The target was holo-[acyl-carrier-protein] synthase from Neisseria meningitidis serogroup C / serotype 2a.

Target sequence: MIYGIGTDIVSLKRIIRLNKKFGQAFAGRILTPEELLEFPQAGKPVNYLAKRFAAKEAFAKAVGTGIRGAVSFRNIGIGHDALGKPEFFYGPALSKWLEEQGISRVSLSMSDEEDTVLAFVVAEK

Starting nanobody (VHH), numbered sequentially rather than by an antibody scheme: QLQLVESGGGLVQAGGSLRLSCTASGRVWDMGWFRQGPGKEREFVASIFGNGSRIYYADSVKGRFTISRDNAKNTLYLQMNSLKSEDTAVYYCAKIYLNVFISSGLGTASVSVWGKGTRVTVSS

The two are predicted to dock like this:
Amino acid sequence: MIYGIGTDIVSLKRIIRLNKKFGQAFAGRILTPEELLEFPQAGKPVNYLAKRFAAKEAFAKAVGTGIRGAVSFRNIGIGHDALGKPEFFYGPALSKWLEEQGISRVSLSMSDEEDTVLAFVVAEK
Amino acid sequence: QLQLVESGGGLVQAGGSLRLSCTASGRVWDMGWFRQGPGKEREFVASIFGNGSRIYYADSVKGRFTISRDNAKNTLYLQMNSLKSEDTAVYYCAKIYLNVFISSGLGTASVSVWGKGTRVTVSS
Repeated sequence: MIYGIGTDIVSLKRIIRLNKKFGQAFAGRILTPEELLEFPQAGKPVNYLAKRFAAKEAFAKAVGTGIRGAVSFRNIGIGHDALGKPEFFYGPALSKWLEEQGISRVSLSMSDEEDTVLAFVVAEK
Repeated sequence: QLQLVESGGGLVQAGGSLRLSCTASGRVWDMGWFRQGPGKEREFVASIFGNGSRIYYADSVKGRFTISRDNAKNTLYLQMNSLKSEDTAVYYCAKIYLNVFISSGLGTASVSVWGKGTRVTVSS
């Protein structure tokens, strides 16, 4: 059963502006500790940030809270499975909160075109 | 409600082996073992996620302990080889919250359900 859905569209130009405004602090605000370790190796740093930003905003919409409390940029991580499919990973506070809401699965799909990233998230109960 | 029951603890000489088992009352995907030594905090030992595709060990047990599971029996195992006196502890089976980060260590905050524990004593 669907708990909620969320989508978000992010322009790379917006990420570029935010990155210039806040410098290295921007990445620190939106990436988990694990993602920060990966980030220096990203071939397309702006795209990497845009994908994580869009995915985490879409997640927050899908679970219905927006970015608040346990649903935070640093508690929502994006990794990939053996087939390269994106999937979410969580800090303990967020994972506990998801179980308390009865959310059993959260799926992520992303698409990007030249200047734009789209994220689509489905939360299941 | 989910219940976890450990077995297989006991007294063993240093260098010996023990196999711990944990039977869950229902289906559980993300599980692990923690332990609490005398006068110490409960600490992470090993975890297994999903269908067994992601396995992690504390540095102190890596290469000596093996975590595994039988999903048909809802049972988690910990094979403990080359046991040391430092491995003396109460060992706890644990259900871990959904898809929790596992990088530098799983803390007790990552655990949603604890077993009652089984005692392992390693004599010199």

All structures and binding effects described here were predicted by computation, and none was measured.

Trial 1 combined R54W in the binder's CDR2 loop with A109L in CDR3, for a large predicted loss against the starting design. Arg54 had rested against target Phe89, while Ala109 had only grazed target Pro92. The variant could not be placed reliably on the target, so the effects of the two mutations could not be separated. The start remained the working design.

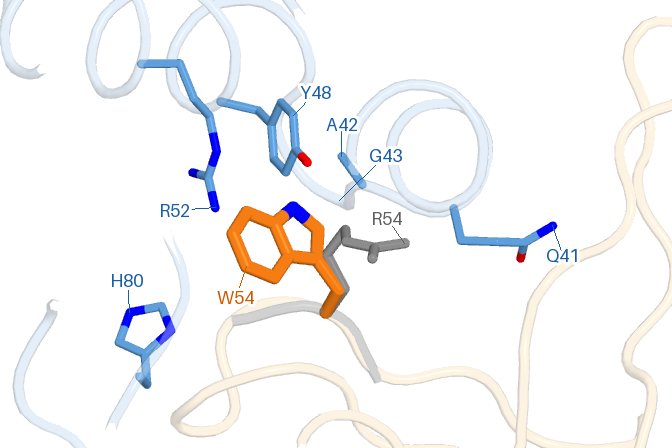
R54W near target Tyr48, Arg52 and His80, with the old binder laid onto the new pose, the old side chain in gray, the new one in orange and target residues in blue. These views use one predicted model apiece and draw its polar contacts as dashes; the text goes by what most predictions agree on, which may be fewer bonds.

Trial 2 made F101D and S103N in CDR3, and the predicted loss was large. Phe101 had lain against target Thr32, Glu34, Asn75, Gly77, Phe89, Tyr90 and Gly91, and Ser103 had hydrogen-bonded to Glu34. No dependable pose emerged. Trading a well-surrounded ring for a short carboxylate near an acidic residue was a plausible cause, though S103N may have contributed. Neither was kept.

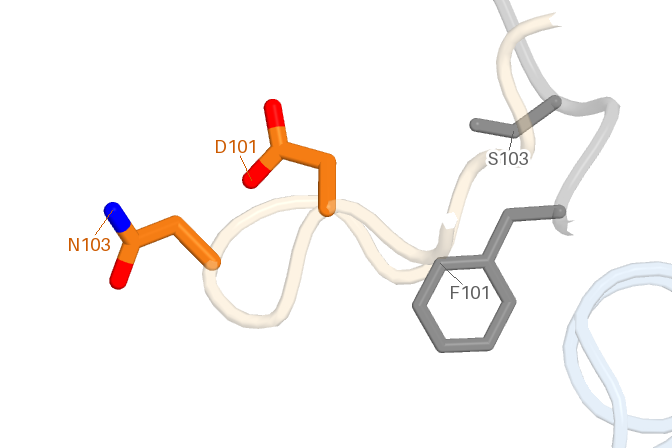
F101D and S103N, with the old binder laid onto the new pose and no target residue near enough to draw.

In trial 3, S103Y alone gave a predicted loss and was dropped. The serine had both touched and hydrogen-bonded to target Glu34, whereas the tyrosine variant's placement was uncertain. Tyrosine retains a hydroxyl but holds it at the end of a rigid ring, which may have fitted poorly beside that glutamate.

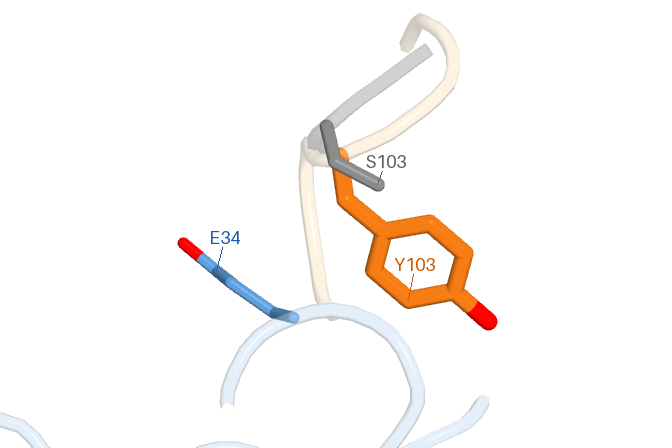
S103Y beside target Glu34.

Trial 4 paired L98E with V100W in CDR3 and left predicted binding about unchanged. Binder Glu98 still lay against target Tyr90 but lacked the leucine's backbone hydrogen bonds to Ser95 and Glu99. Trp100 kept the valine's contact with target Pro92 and also reached Ser95. Elsewhere, binder Trp29 and Ser53 met target Arg105 and Asp81, respectively, while binder Arg27 approached the like charge of Arg105. These changes may have offset one another, and the working design stayed as it was.

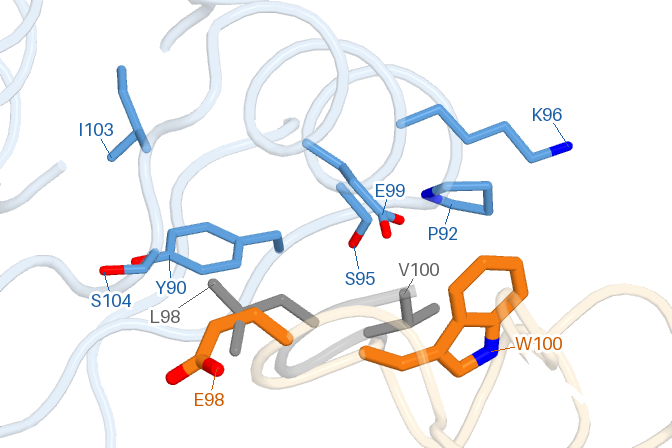
L98E and V100W with target Tyr90, Pro92, Ser95 and Glu99.

F101Y and S110T, in trial 5, brought a large predicted loss and were set aside. Binder Ser110 had only brushed target Pro92, whereas Phe101 had been closely surrounded. An added hydroxyl might have lacked room or a bonding partner there, but with two mutations and no trustworthy pose, that remained an inference.

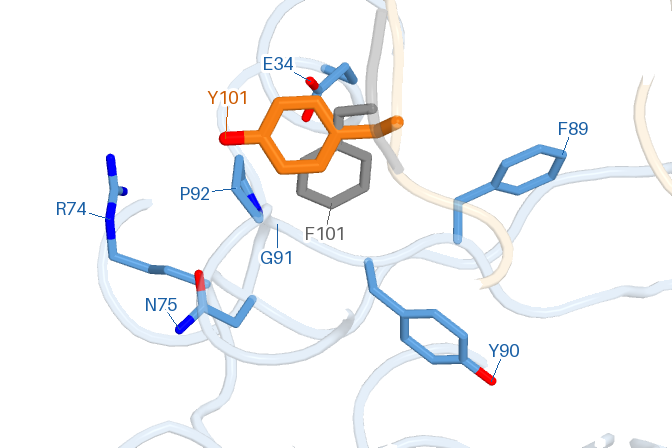
F101Y among target Glu34, Asn75, Phe89 and Tyr90.

Trial 6 introduced I96A and Y97T near the start of CDR3, at a predicted loss. Tyr97 had lain along the target helix bearing Ser95, Lys96 and Glu99, while Ile96 had scarcely reached Glu99. The new contacts could not be established. Threonine was probably too small to cover the same surface, although trimming Ile96 could also have loosened the loop. Both were discarded.

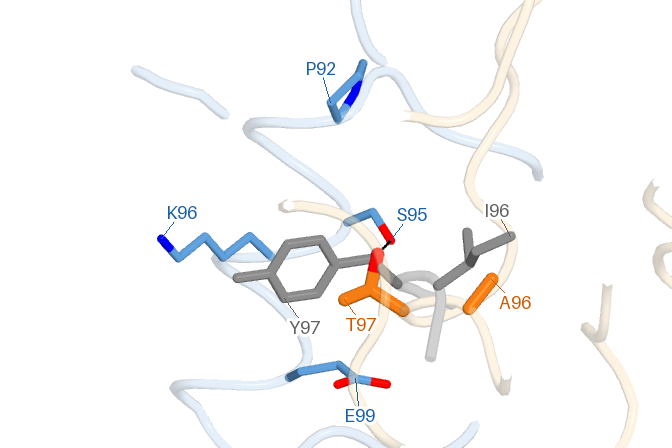
I96A and Y97T with target Pro92, Ser95, Lys96 and Glu99.

Trial 7 combined W29K in CDR1 with I102W in CDR3, for a predicted gain, and both entered the working design. Neither position held a lasting contact with the target before or after. Binder Leu98 even lost its packing against target Tyr90 and its backbone hydrogen bond to Glu99. The contacts did not explain the gain, and neither mutation could be credited alone.

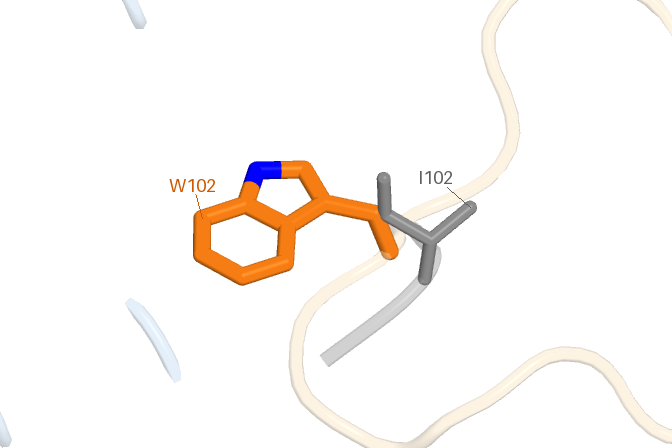
I102W, with no target residue near enough to draw.

Trial 8 made I55T beside binder Arg54 together with S103R, and predicted binding held about level. Position 55 made no sustained target contact in either form. Arg103 replaced the serine's side-chain hydrogen bond to target Glu34 with a backbone one and formed a salt bridge with Glu38. Binder Ser104 also engaged Glu34, and binder Ala109 settled against target Pro92 as Val100 left it. The rearrangement gave no net advantage and was not adopted.

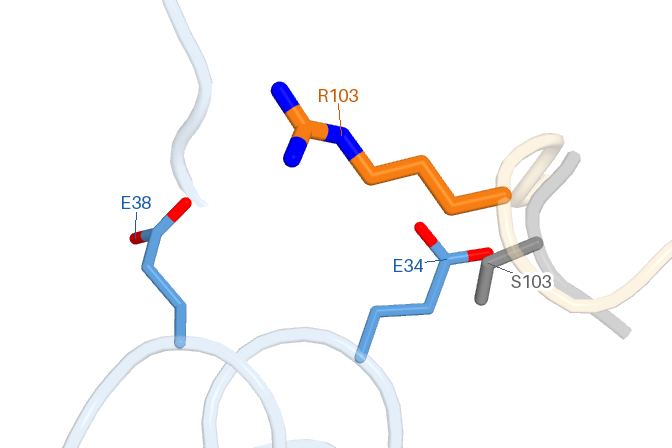
S103R with target Glu34 and Glu38.

Trial 9 tested S103R by itself, with no appreciable predicted change. Arginine lay against target Glu34 without the serine's hydrogen bond, while neighbouring Ser104 bonded to Glu34 through both backbone and side chain. Binder Leu98 also regained target Tyr90. Ser104 appeared able to take over the polar role, which could explain why a long, flexible residue was tolerated at 103. The working design kept its serine.

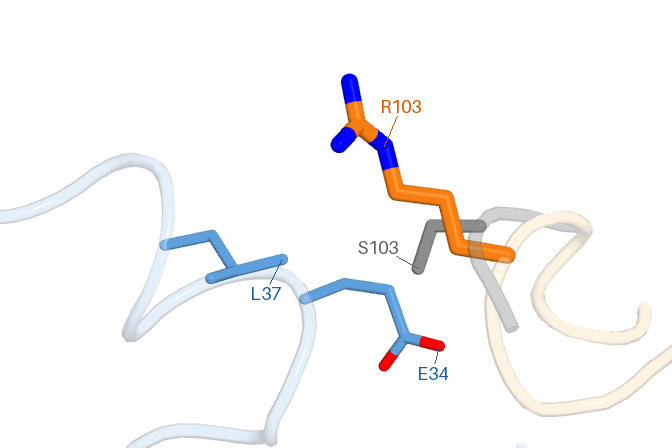
S103R with target Glu34 and Leu37.

S112H, near the end of CDR3, produced a large predicted loss in trial 10 and was rejected. Serine and histidine alike only skimmed target Glu99. Binder Tyr97 lost its packing against Glu99, although hydrogen bonds appeared from the binder's Leu98 backbone to Glu99 and from Ser103 to the target's Glu34 backbone. The larger ring may have disturbed the fit around Tyr97, but these modest shifts did not account well for the size of the loss.

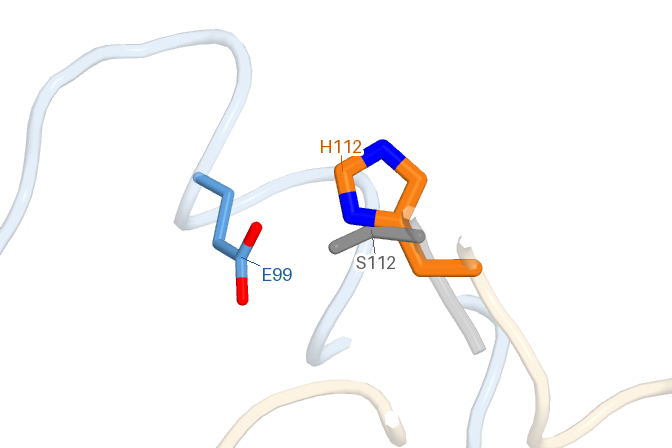
S112H beside target Glu99.

F49N, in CDR2, produced a predicted gain in trial 11 and was carried forward. Neither phenylalanine nor asparagine touched the target consistently, so the contacts offered no explanation. Replacing an aromatic ring with a small polar group may have acted indirectly, through the shape of the binder's loops.

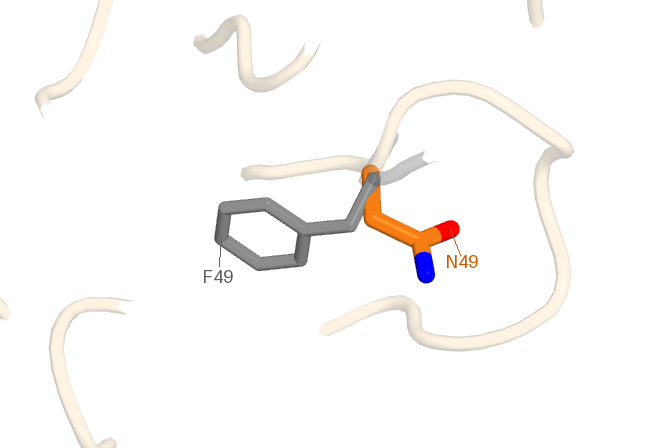
F49N, with no target residue within drawing range.

Trial 12 joined S103R to T108D and yielded a slight predicted gain, so both passed into the working design. Ser103, by then bonded to target Glu34 through its backbone, gave way to an arginine that leaned against Glu34. Binder Ser104 gained a backbone hydrogen bond to that glutamate, and Ser110 closed onto target Pro92. Position 108 had no persistent target contact either way. S103R alone had been neutral, but that was before F49N, so the gain could not be assigned to T108D.

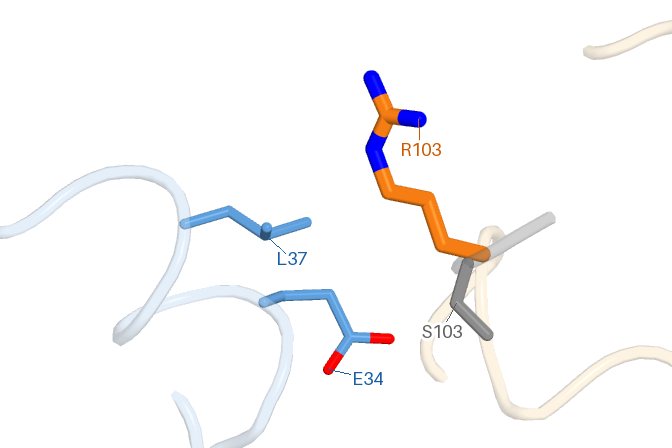
S103R next to target Glu34 and Leu37.

Trial 13 put V100W and F101D together, and a large predicted loss followed. Val100 had touched target Pro92, and Phe101 had occupied the site between target Glu34 and Tyr90. The variant had no reliable placement and was dropped. Since V100W had been tolerated alongside L98E and both variants carrying F101D had fared badly, the aspartate was the likelier cause.

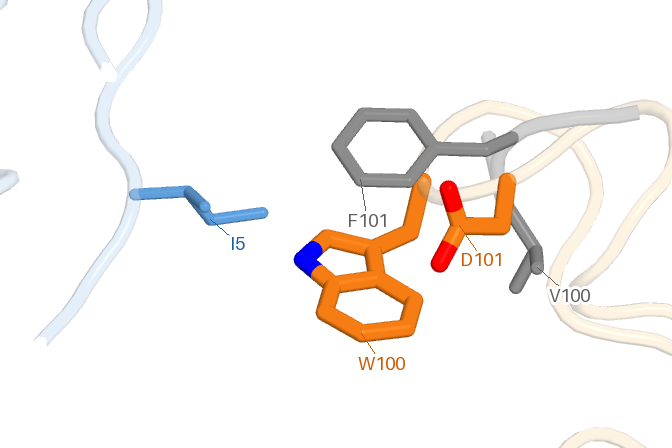
V100W and F101D with target Ile5, the old binder laid onto the new pose.

In trial 14, the CDR3 mutations G105F and S110V led to a large predicted loss. Phe105 pressed against target Pro92, which the glycine had only grazed, but Val110 drew back from that proline and binder Val100 lost it. Binder Phe101 gained target Pro33 and lost Gly77. Arg103 gained a salt bridge to target Glu34 and contact with Leu37, while Ser104 lost its backbone bond to Glu34. Replacing a flexible glycine may have reshaped the loop, though its effect was not isolated. Neither mutation was retained.

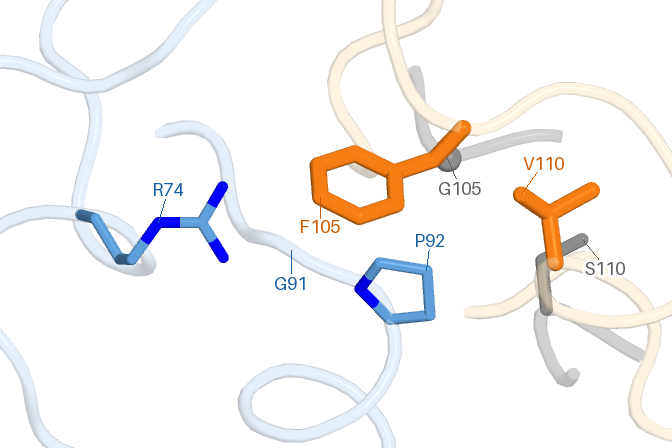
G105F and S110V with target Arg74, Gly91 and Pro92.

Trial 15 combined N99M with G105L, also at a large predicted loss. Binder Asn99 had lain against target Phe89 and Tyr90, bonding through its side chain to the Phe88 backbone and pairing backbone to backbone with Tyr90. The variant's pose was unresolved. Methionine lacks the amide that suited this strand edge, but losing Gly105 could also have mattered. The working design was unchanged.

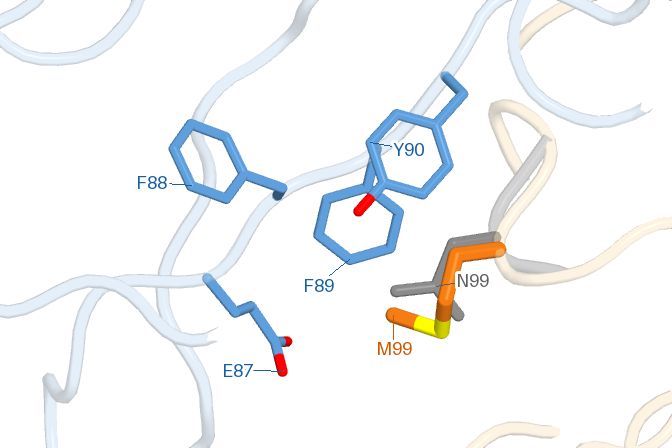
N99M along target Glu87, Phe88, Phe89 and Tyr90.

With F101Q and S104R, trial 16 showed a large predicted loss and was not kept. Gln101 preserved the backbone pairing with target Tyr90 and added a hydrogen bond to the Phe89 backbone, but no longer touched Asn75, Gly77 or Gly91. Arg104 exchanged the serine's side-chain bond to target Glu34 for a salt bridge, bonded to Asn75 and touched Pro33, while binder Ser110 left target Pro92. The added polar contacts apparently could not make up for the lost packing.

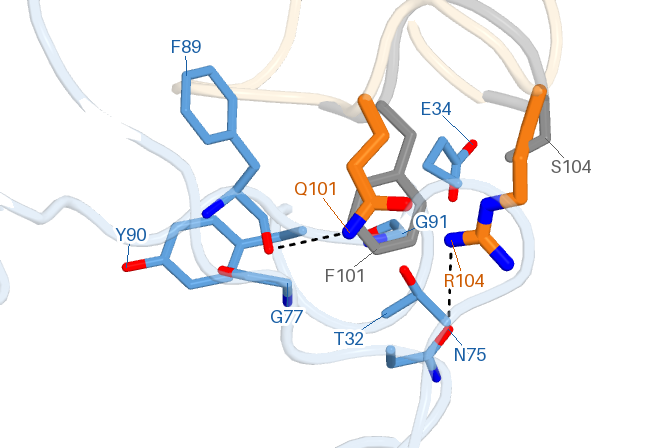
F101Q and S104R among target Thr32, Glu34, Asn75, Phe89 and Tyr90.

Trial 17 tried I96G with F101W, and the predicted loss was large. Trp101 kept the backbone pairing with target Tyr90 and reached Pro92, but gave up Asn75, Gly77 and Phe89, suggesting that the larger ring sat differently. Binder Val100 lost Pro92, and Ser104 lost its bonds to Glu34. New contacts from binder Arg54 to the target's His80 backbone, and from binder Leu98 to target Tyr90 and Leu98, did not compensate. Gly96 made only a glancing new contact with target Glu99 and may have slackened the loop. Both mutations were dropped.

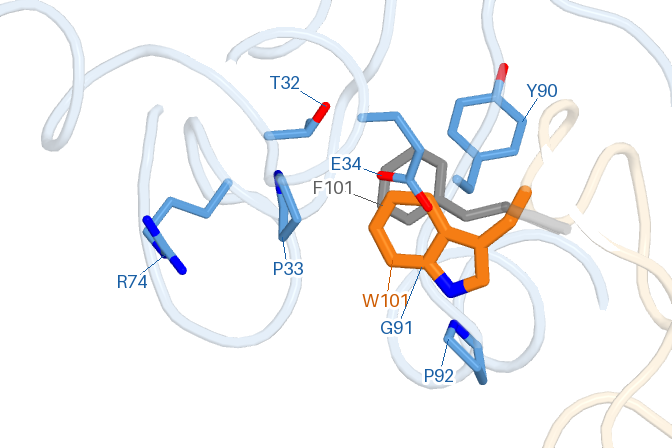
F101W among target Thr32, Glu34, Tyr90, Gly91 and Pro92.

Trial 18 paired N99M with S110M, for a large predicted loss that left the working design in place. Asn99 had bonded to the target's Phe88 backbone and Ser110 had rested on target Pro92, but the variant could not be positioned with confidence. A second loss involving N99M pointed toward the missing amide, although a long side chain at 110 could also have crowded the proline.

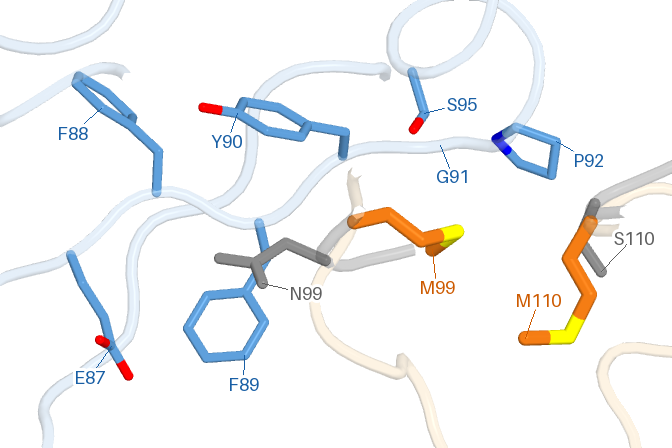
N99M and S110M with target Phe88, Phe89, Tyr90 and Pro92.

The best design overall was that of trial 12, carrying W29K, F49N, I102W, S103R and T108D. It showed a large predicted gain over the start, and its interface was modelled with confidence.

Final sequence: QLQLVESGGGLVQAGGSLRLSCTASGRVKDMGWFRQGPGKEREFVASINGNGSRIYYADSVKGRFTISRDNAKNTLYLQMNSLKSEDTAVYYCAKIYLNVFWRSGLGDASVSVWGKGTRVTVSS

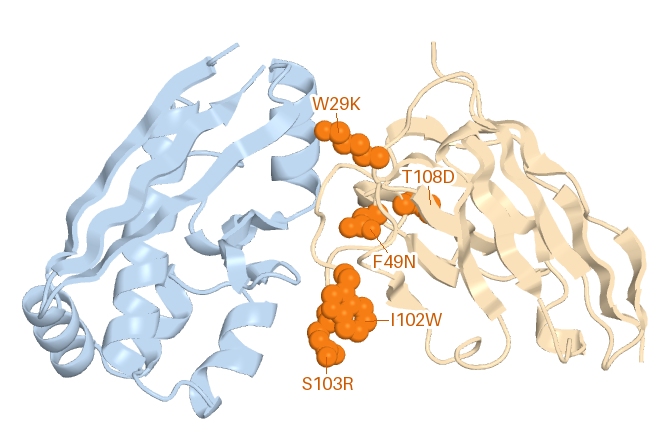
The whole final complex, with the target in pale blue, the binder in pale orange and side chains that differ from the start as orange spheres.

The predictions favored a CDR3 that paired its backbone with target Tyr90, with an asparagine amide at 99 to bond to the Phe88 backbone and a plain phenyl ring at 101 to fit among Thr32, Glu34, Asn75, Gly77 and Phe89 to Gly91. Around that core, aromatic Tyr97 covered the target helix from Ser95 to Glu99, and binder Lys95 and Arg54 supplied positive charges for target Glu99 and Glu87, respectively. Val100 and a small Ser110 lay against target Pro92, with tryptophan tolerated at 100 in one pairing. Target Glu34 was suited by hydrogen bonds from a serine at 103 or 104, and position 103 accepted arginine better than tyrosine.

The predictions disfavored every variant that replaced Asn99 or Phe101, put bulk at Gly105, enlarged Ser110 or shortened Ile96, as well as those that replaced Arg54 or Tyr97, though each of these mutations came with a partner. Histidine at 112 was disfavored on its own. The clearest predicted gains came from positions 29 and 102 together and from 49, none of which steadily touched the target. The results therefore favored preserving the central contacts and varying the loop residues around them.